# Nanobody changes against a Chloroflexota DUF952 domain-containing protein

Target: MVVHTLQTLRYGDLIYHILPRADWKTAKKTGDYRPASLESQGFIHFSRAEQVLQVAENFYSGMKDLLLLTVAVDKLKDEVRYEDLLGEGQFFPHLYGPLNLDAVVAVDQFSLDDTGKFALPQKA

Starting nanobody: QVQLVESGGGLVQAGGSLRLSCAASGSISFIYNMGWYRQAPGKQRELVAAITYPGDIYYADSVKGRFTLSRDNAKNTVYLQMNSLKPEDTAVYYCNVKKNREYWGQGTQVTVSS

A model of the two together, with the target as the first chain:
């Protein structure tokens, strides 16, 4: 049965991206966001809400001055595909094109706590 | 499963440059991060620079603008170009690779004299 391919590809309306503040500053100047992965891998890495902290610990541990973008999938100009490129049974959203900034619905500080661990921004 | 080969450390006068390299081999598919940490005597090991699997490059504030991290994907090698070196950059520099666990090089000494 191949049910996993269909069910795991539909998770919600919002996807999340961690980036350094400096890269967001550059994106605001140029009008879209084109991280190095777009050239080197062909897509931008995103996370589902429940994947954010795991991604932070895996890829951003020890880093400071980070932001968390909340992005509305229905406002994106380019295709989102949910893929398991790490082979771990977990599908991540990948945007196959630059991030148009009008799809960004929130920008939050994404800070380490006193123990060096990430915490999700508090929502109102 | 991952082997790291570091090179490029040494003694240099303040204002000088060094280039560190770290080649990763073995089970190197899907490396999450590659980068450099450093540890000065009496201090905790700190992250200096890293390139992540998503493609972000991070620099500690103390080195930003002076150090440049680059990666050669064909060789699975990262380079740390260290310019405008200061005595406070003196430390053992460790290559770090993260896959599903962390791997560390043996360290290479960088000594910056005044």
């Amino acid at each position: 049965m191949v049910v996993h391919t269909l069910q795991t590809l539909r998770y919600g309306d919002l996807i999340y991206h961690i980036l350094p503040r400096a890269d967001w500053k550059t994106a605001k100047k140029t009008g879209d966001y084109r991280p190095a992965s777009l050239e080197s891998q062909g897509f931008i890495h995103f996370s589902r809400a429940e994947q954010v902290l795991q991604v932070a610990e895996n890829f951003y541990s020890g880093m400071k001055d980070l932001l968390l973008l909340t992005v509305a999938v229905d406002k994106l100009k380019d295709e989102v595909r949910y893929e398991d490129l790490l082979g771990e049974g977990q599908f991540f959203p990948h945007l196959y094109g630059p991030l148009n900034l009008d799809a960004v619905v929130a920008v939050d500080q994404f800070s380490l706590d006193d123990t060096g661990k990430f915490a999700l921004p508090q929502k109102a | 499963q991952v082997q790291l080969v570091e090179s490029g450390g040494g003694l240099v006068q303040a204002g000088g440059s060094l280039r560190l390299s770290c080649a990763a081999s073995g089970s190197i598919s899907f490396i999450y991060n590659m980068g450099w940490y450093r540890q000065a005597p009496g201090k905790q090991r700190e992250l200096v620079a890293a390139i992540t699997y998503p493609g972000d490059i991070y620099y500690a504030d103390s080195v930003k603008g002076r150090f440049t991290l680059s990666r050669d994907n064909a060789k699975n090698t990262v380079y740390l170009q260290m310019n405008s070196l200061k005595p406070e950059d003196t430390a053992v520099y460790y290559c770090n690779v993260k896959k599903n666990r962390e791997y560390w090089g043996q360290g290479t000494q960088v000594t910056v004299s005044s």

The site on this DUF952 protein comprised helical residues (Asp23, Ala36, Ser37, Gln41, Val55, Asn58, Phe59), strand residues (Ile18, Pro20) and loop residues (His45, Tyr60 through Asp65, Leu85, Leu86). Numbering runs sequentially along each chain, without an antibody scheme.

All structures and binding outcomes here were computed, not measured. The baseline means the best design so far, initially the starting nanobody, which had no reliably predicted binding pose.

## Phe30Trp

The binder carrying Phe30Trp in CDR1 was predicted to match the baseline in binding. Enlarging the aromatic ring left the pose uncertain, and the change was not kept.

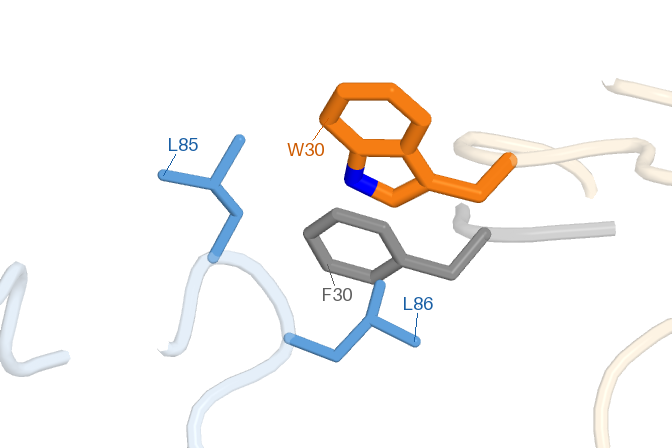
Phe30Trp with target Leu85 and Leu86; in close-ups, the old side chain is gray, the new one orange and target residues blue. Here and below, any dashes link polar atoms that lie close in one sampled model; a bond that most other predictions lack is treated as absent in the text.

## Tyr58Leu

Tyr58Leu in CDR2 made the nanobody a poorer predicted binder. It swapped a phenol ring for a smaller aliphatic group, but neither version docked convincingly enough to show why that hurt.

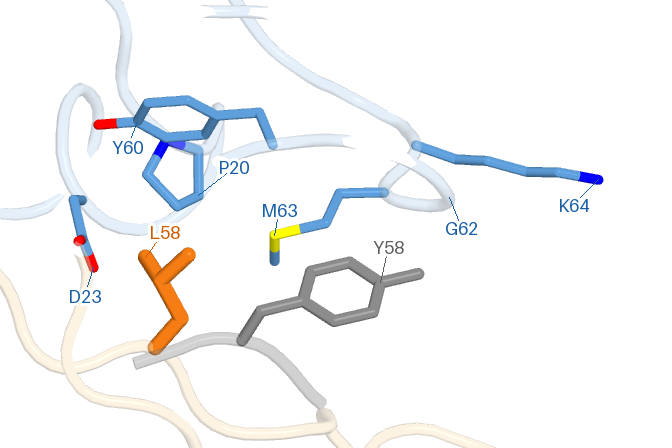
Tyr58Leu with target Tyr60, Met63 and Lys64.

## Gly55Phe

With Gly55Phe in CDR2, the modelled grip was worse. Glycine allows backbone turns that other residues resist, which may have mattered, though there was no dependable pose to check.

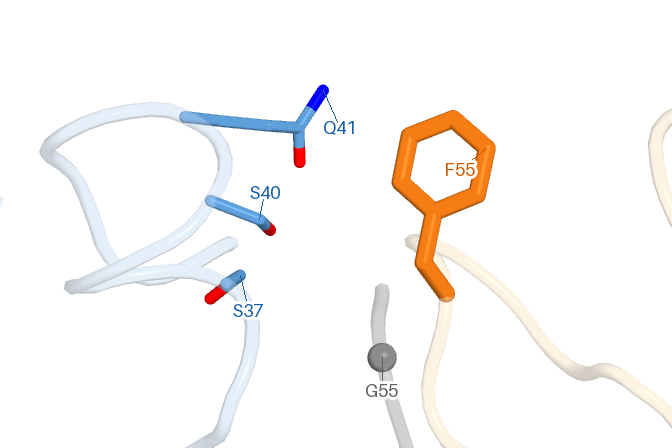
Gly55Phe with target Ser37, Ser40 and Gln41.

## Thr52Arg

The Thr52Arg variant's predicted grip was looser than before. A long, positively charged side chain at this CDR2 position left the binding mode unresolved.

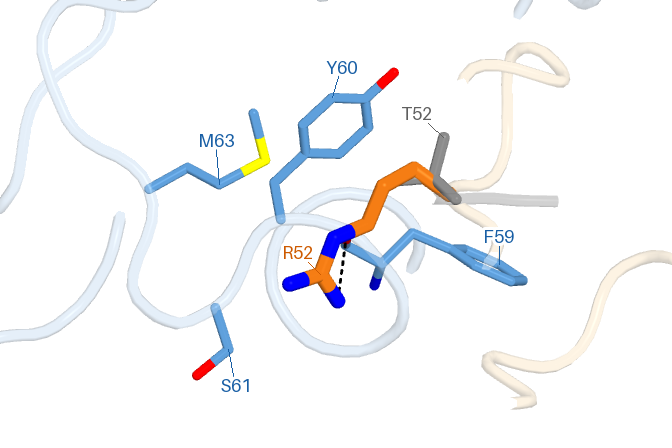
Thr52Arg with target Phe59, Tyr60, Ser61 and Met63.

## Asn33Met + Tyr58Val

The complex with Asn33Met + Tyr58Val was computed to bind less tightly than the baseline. Both CDR1 and CDR2 lost a polar group, but with no settled pose the two effects could not be separated.

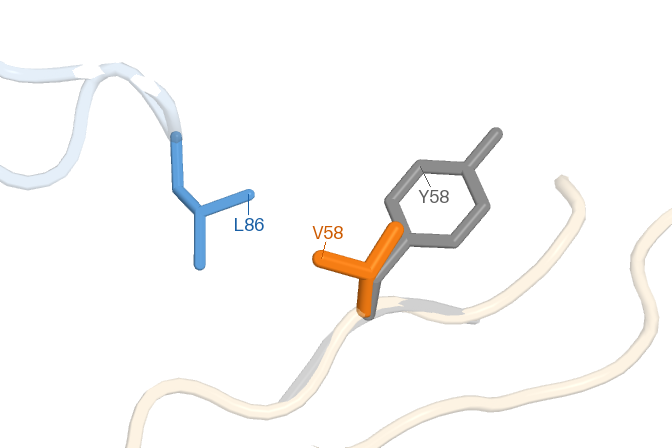
Tyr58Val with target Leu86, the old binder laid onto the new pose.

## Tyr53Ile

The Tyr53Ile binder underperformed the baseline in predicted binding. A branched side chain replaced a CDR2 ring, and no trustworthy contacts emerged to explain the drop.

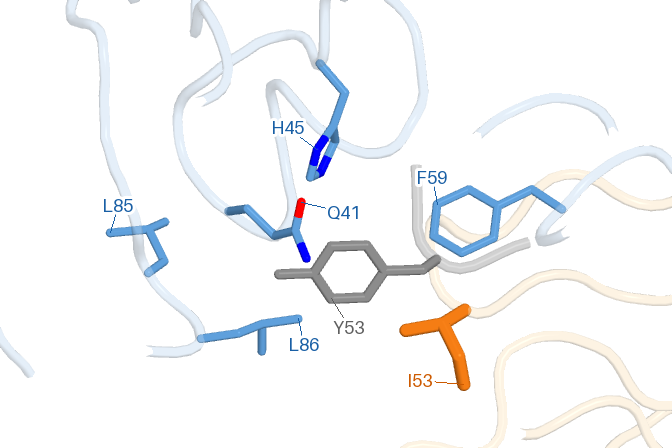
Tyr53Ile with target His45, Phe59 and Leu86.

## Tyr32Asn

Tyr32Asn in CDR1 gave a poorer binder in the model. Losing aromatic surface was a possible cause, but the placement remained uncertain and the starting sequence stayed the baseline.

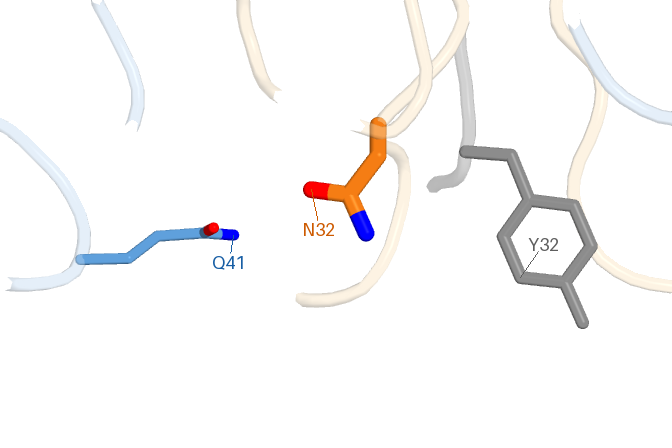
Tyr32Asn with target Gln41, the old binder laid onto the new pose.

## Thr52Asn

With Thr52Asn, the binder was predicted to grip the target far better, and this became the baseline. A well-defined pose appeared, in which binder Asn52 hydrogen-bonded to the backbone of target Phe59 and rested against Phe59 and Met63.

Asparagine's amide reaches slightly farther than threonine's hydroxyl, without arginine's bulk or charge. That combination plausibly suited a backbone partner flanked by hydrophobic side chains.

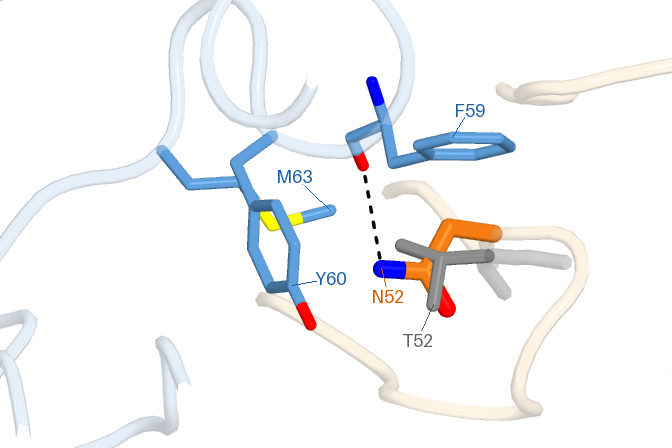
Thr52Asn with target Phe59, Tyr60 and Met63.

## Tyr32Phe + Asp56Val

The predicted grip of Tyr32Phe + Asp56Val was about the same as before, so neither change was kept. Binder Phe32 lay against target Asn58 and Phe59, as tyrosine had.

In CDR2, binder Asp56 had hydrogen-bonded to target Tyr60 while sitting near the like-charged Asp23. Valine gave up both the bond and the repulsion, and touched target Pro20 and Tyr60. Those effects may have cancelled, despite added contacts from binder Tyr53 and Pro54.

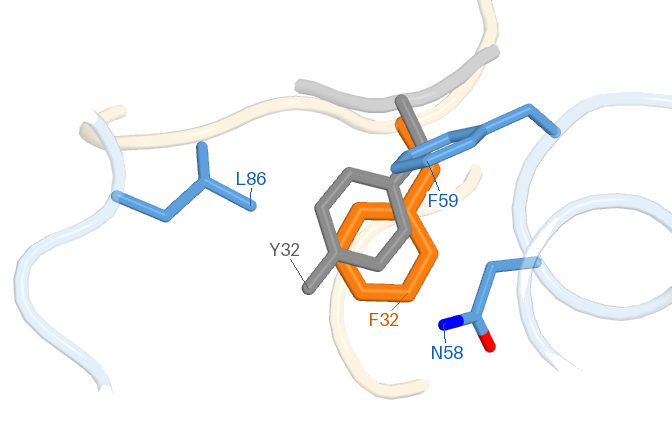
Tyr32Phe with target Asn58, Phe59 and Leu86.

## Tyr32Leu + Lys98Gly

The Tyr32Leu + Lys98Gly complex was modelled as binding less tightly. Where binder Tyr32 had lain against target Asn58 and Phe59, leucine only grazed Phe59 and Leu86. In CDR3, Lys98 had hydrogen-bonded to the target Glu57 backbone and touched Asn58, whereas glycine made no lasting contact.

Binder Asn33 also shifted its hydrogen bond from the target Phe59 backbone to that of Asn58. Either shortened side chain could have caused the loss.

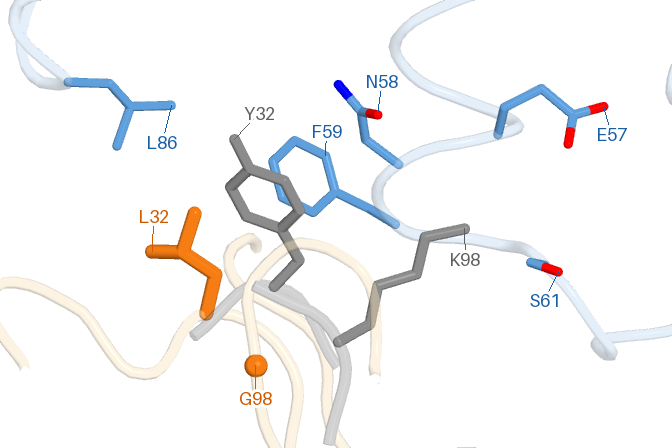
Tyr32Leu + Lys98Gly with target Glu57, Asn58, Phe59 and Leu86.

## Pro54Leu

The binder with Pro54Leu in CDR2 fell short of the baseline in predicted binding. Proline had touched target His45 and formed a backbone-to-backbone hydrogen bond with Ser37. Leucine kept His45 and reached Phe59 and Tyr60, but the bond disappeared. The extra hydrophobic contact apparently did not repay that loss, or the loss of proline's rigidity.

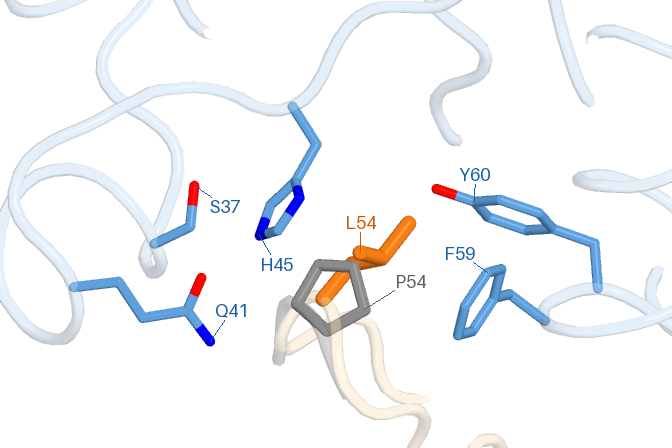
Pro54Leu with target Ser37, His45, Phe59 and Tyr60.

## Tyr32Phe

Tyr32Phe alone made an equivalent predicted binder and was not carried forward. The ring stayed against target Asn58 and Phe59 and also touched Leu86, suggesting that the tyrosine hydroxyl contributed little.

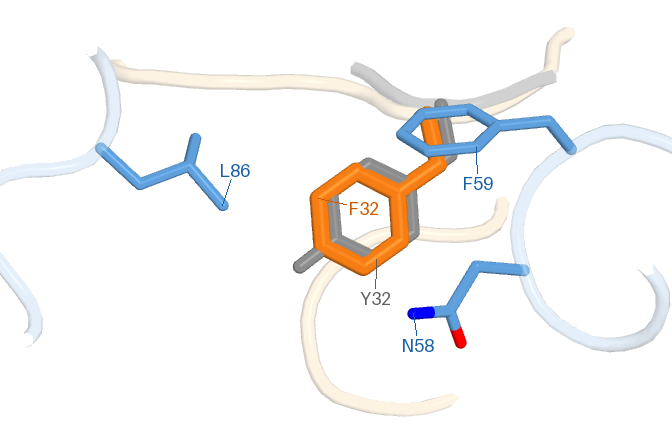
Tyr32Phe with target Asn58, Phe59 and Leu86.

## Tyr32Lys + Pro54Phe

With Tyr32Lys + Pro54Phe, the computed grip was better, and both changes entered the baseline. Binder Lys32 preserved the contacts with target Asn58 and Phe59, presumably through its long hydrocarbon stem. Binder Phe54 retained the Ser37 backbone bond and His45 contact while adding target Val55, Phe59 and Tyr60.

A flat ring would suit this largely aromatic patch, although the paired changes prevented crediting either alone. Elsewhere, binder Tyr53 left target His45, and framework Asp61 came near the like-charged target Asp65.

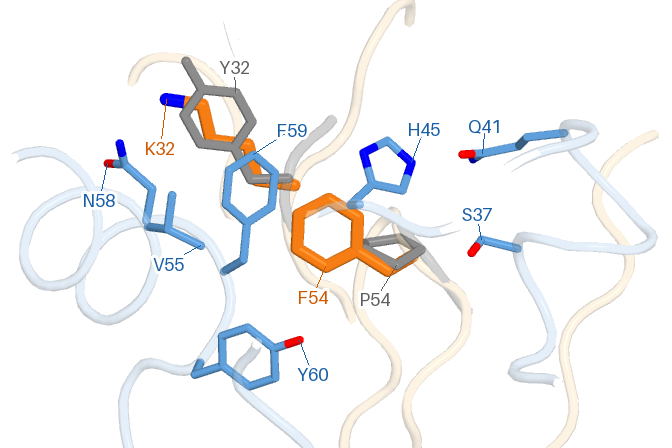
Tyr32Lys + Pro54Phe with target Ser37, His45, Val55, Asn58, Phe59 and Tyr60.

## Asn33Gln

The Asn33Gln variant's predicted grip was tighter, making it the new baseline. In CDR1, asparagine had hydrogen-bonded to the target Phe59 backbone. Glutamine kept that bond, added one to the Ser61 backbone and leaned on Met63. Its extra methylene probably let the amide bridge this stretch of chain.

Binder Lys98 traded its bond to target Glu57 for contact with Ser61, and framework Leu47 lost touch with target Met63.

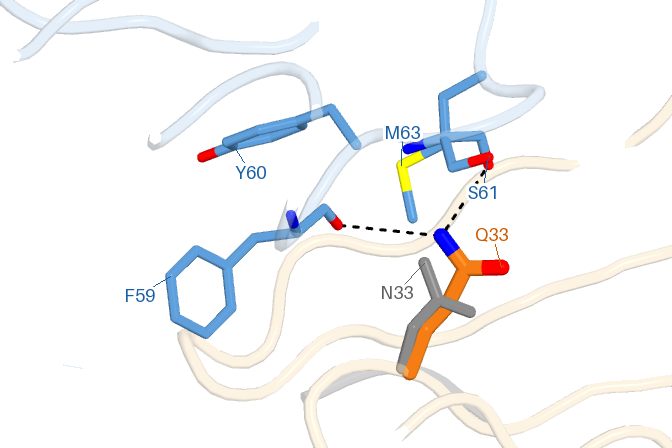
Asn33Gln with target Phe59, Ser61 and Met63.

## Phe54Gln

The Phe54Gln complex was expected to bind less tightly than the baseline. Binder Gln54 still touched target His45 and Tyr60, hydrogen-bonded to Tyr60, and restored the Ser37 backbone bond that Phe54 no longer showed. However, it lost target Val55 and Phe59.

This single change supported a role for the ring. Of the residues tried at 54, only phenylalanine reached Val55, and covering the whole patch seemed more valuable than hydrogen bonding.

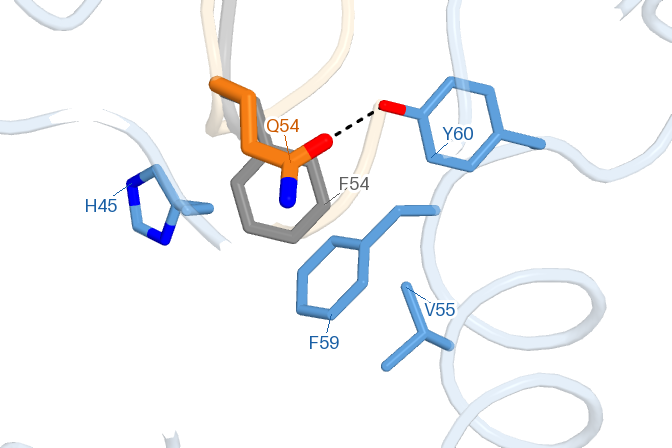
Phe54Gln with target His45, Val55, Phe59 and Tyr60.

## Tyr58Leu on the current baseline

The binder carrying Tyr58Leu trailed the baseline in modelled binding. Leucine touched target Met63 and Lys64 just as tyrosine had, but binder Leu47 lost contact with target Gly62, and binder Asn52 stopped packing against Phe59. The broad ring may have helped seat its neighbours.

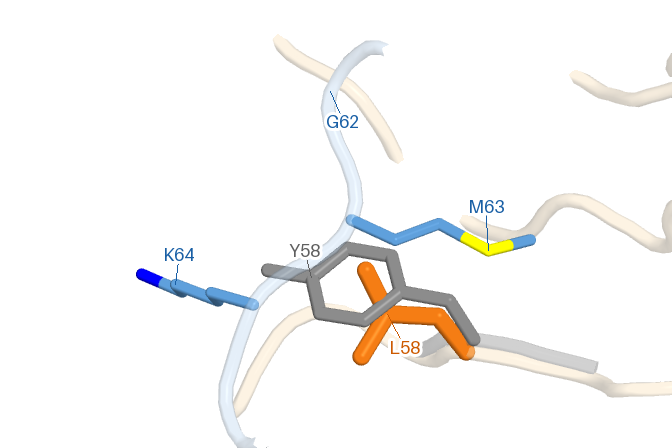
Tyr58Leu with target Gly62, Met63 and Lys64.

## Tyr53Phe + Tyr58Glu

Tyr53Phe + Tyr58Glu produced a poorer predicted binder. Binder Phe53 kept tyrosine's contact with target Phe59. Binder Glu58 still touched target Met63 and Lys64, and added hydrogen bonds to their backbone.

Yet the same Leu47 and Asn52 contacts vanished as with Tyr58Leu, and binder Gln33 lost target Met63. That pattern pointed toward the missing ring at 58, though Tyr53Phe was never tested alone.

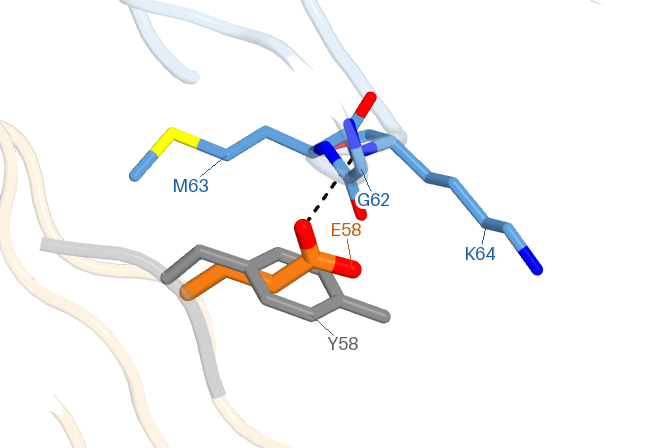
Tyr58Glu with target Gly62, Met63 and Lys64.

## Asp56His + Tyr58Phe

With Asp56His + Tyr58Phe, the predicted grip was about the same, so the baseline stood. Binder Phe58 maintained the contacts with target Met63 and Lys64, consistent with the ring mattering more than its hydroxyl.

Binder His56 removed the repulsion with target Asp23 and kept the Pro20 and Tyr60 interactions. It also touched target Leu19 and hydrogen-bonded to target Tyr33 and the Ile18 backbone. The contacts did not explain why this brought no gain.

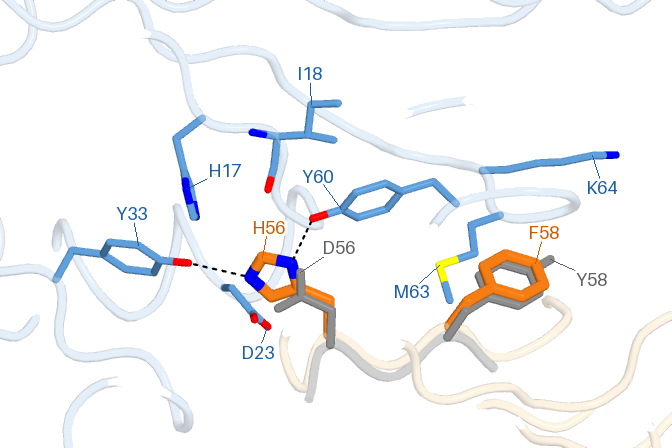
Asp56His + Tyr58Phe with target Ile18, Asp23, Tyr33, Tyr60, Met63 and Lys64.

## The resulting design

The best design carried Tyr32Lys + Asn33Gln + Thr52Asn + Pro54Phe. It was predicted to bind far better than the starting nanobody, with a confidently modelled interface.

Final nanobody: QVQLVESGGGLVQAGGSLRLSCAASGSISFIKQMGWYRQAPGKQRELVAAINYFGDIYYADSVKGRFTLSRDNAKNTVYLQMNSLKPEDTAVYYCNVKKNREYWGQGTQVTVSS

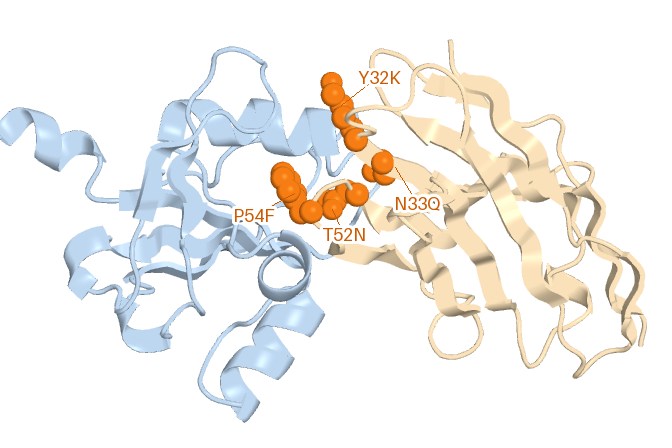
The whole final complex, with the target pale blue, the binder pale orange and the changed side chains as orange spheres.

## What this target wants from a binder

The predictions favored an interface centred on target Phe59 and the loop following it. At binder positions 52 and 33, they favored neutral amides of matching length: Asn52 for the Phe59 backbone, and Gln33 for the Phe59 and Ser61 backbone, both resting on Met63.

They also favored aromatic rings, with binder Phe54 covering target His45, Val55, Phe59 and Tyr60, and Tyr or Phe at binder 58 against target Met63 and Lys64. Binder Tyr53 sat on target Phe59, while position 32 accommodated Tyr, Phe or Lys beside target Asn58 and Phe59. Position 56 appeared tolerant, despite the nearby target Asp23. Supporting contacts came from binder Phe30 on target Leu86, Leu47 on Gly62, Lys98 on Ser61, and a salt bridge from framework Lys64 to target Asp65.

The predictions argued against arginine at binder 52, leucine or glutamine at 54, nonaromatic residues at 58, and shortening 32 and 98 together. Tyr32Asn, Tyr53Ile and Gly55Phe were also disfavored, though only before a clear pose existed. Additional hydrogen bonds did not make up for a lost ring in these models.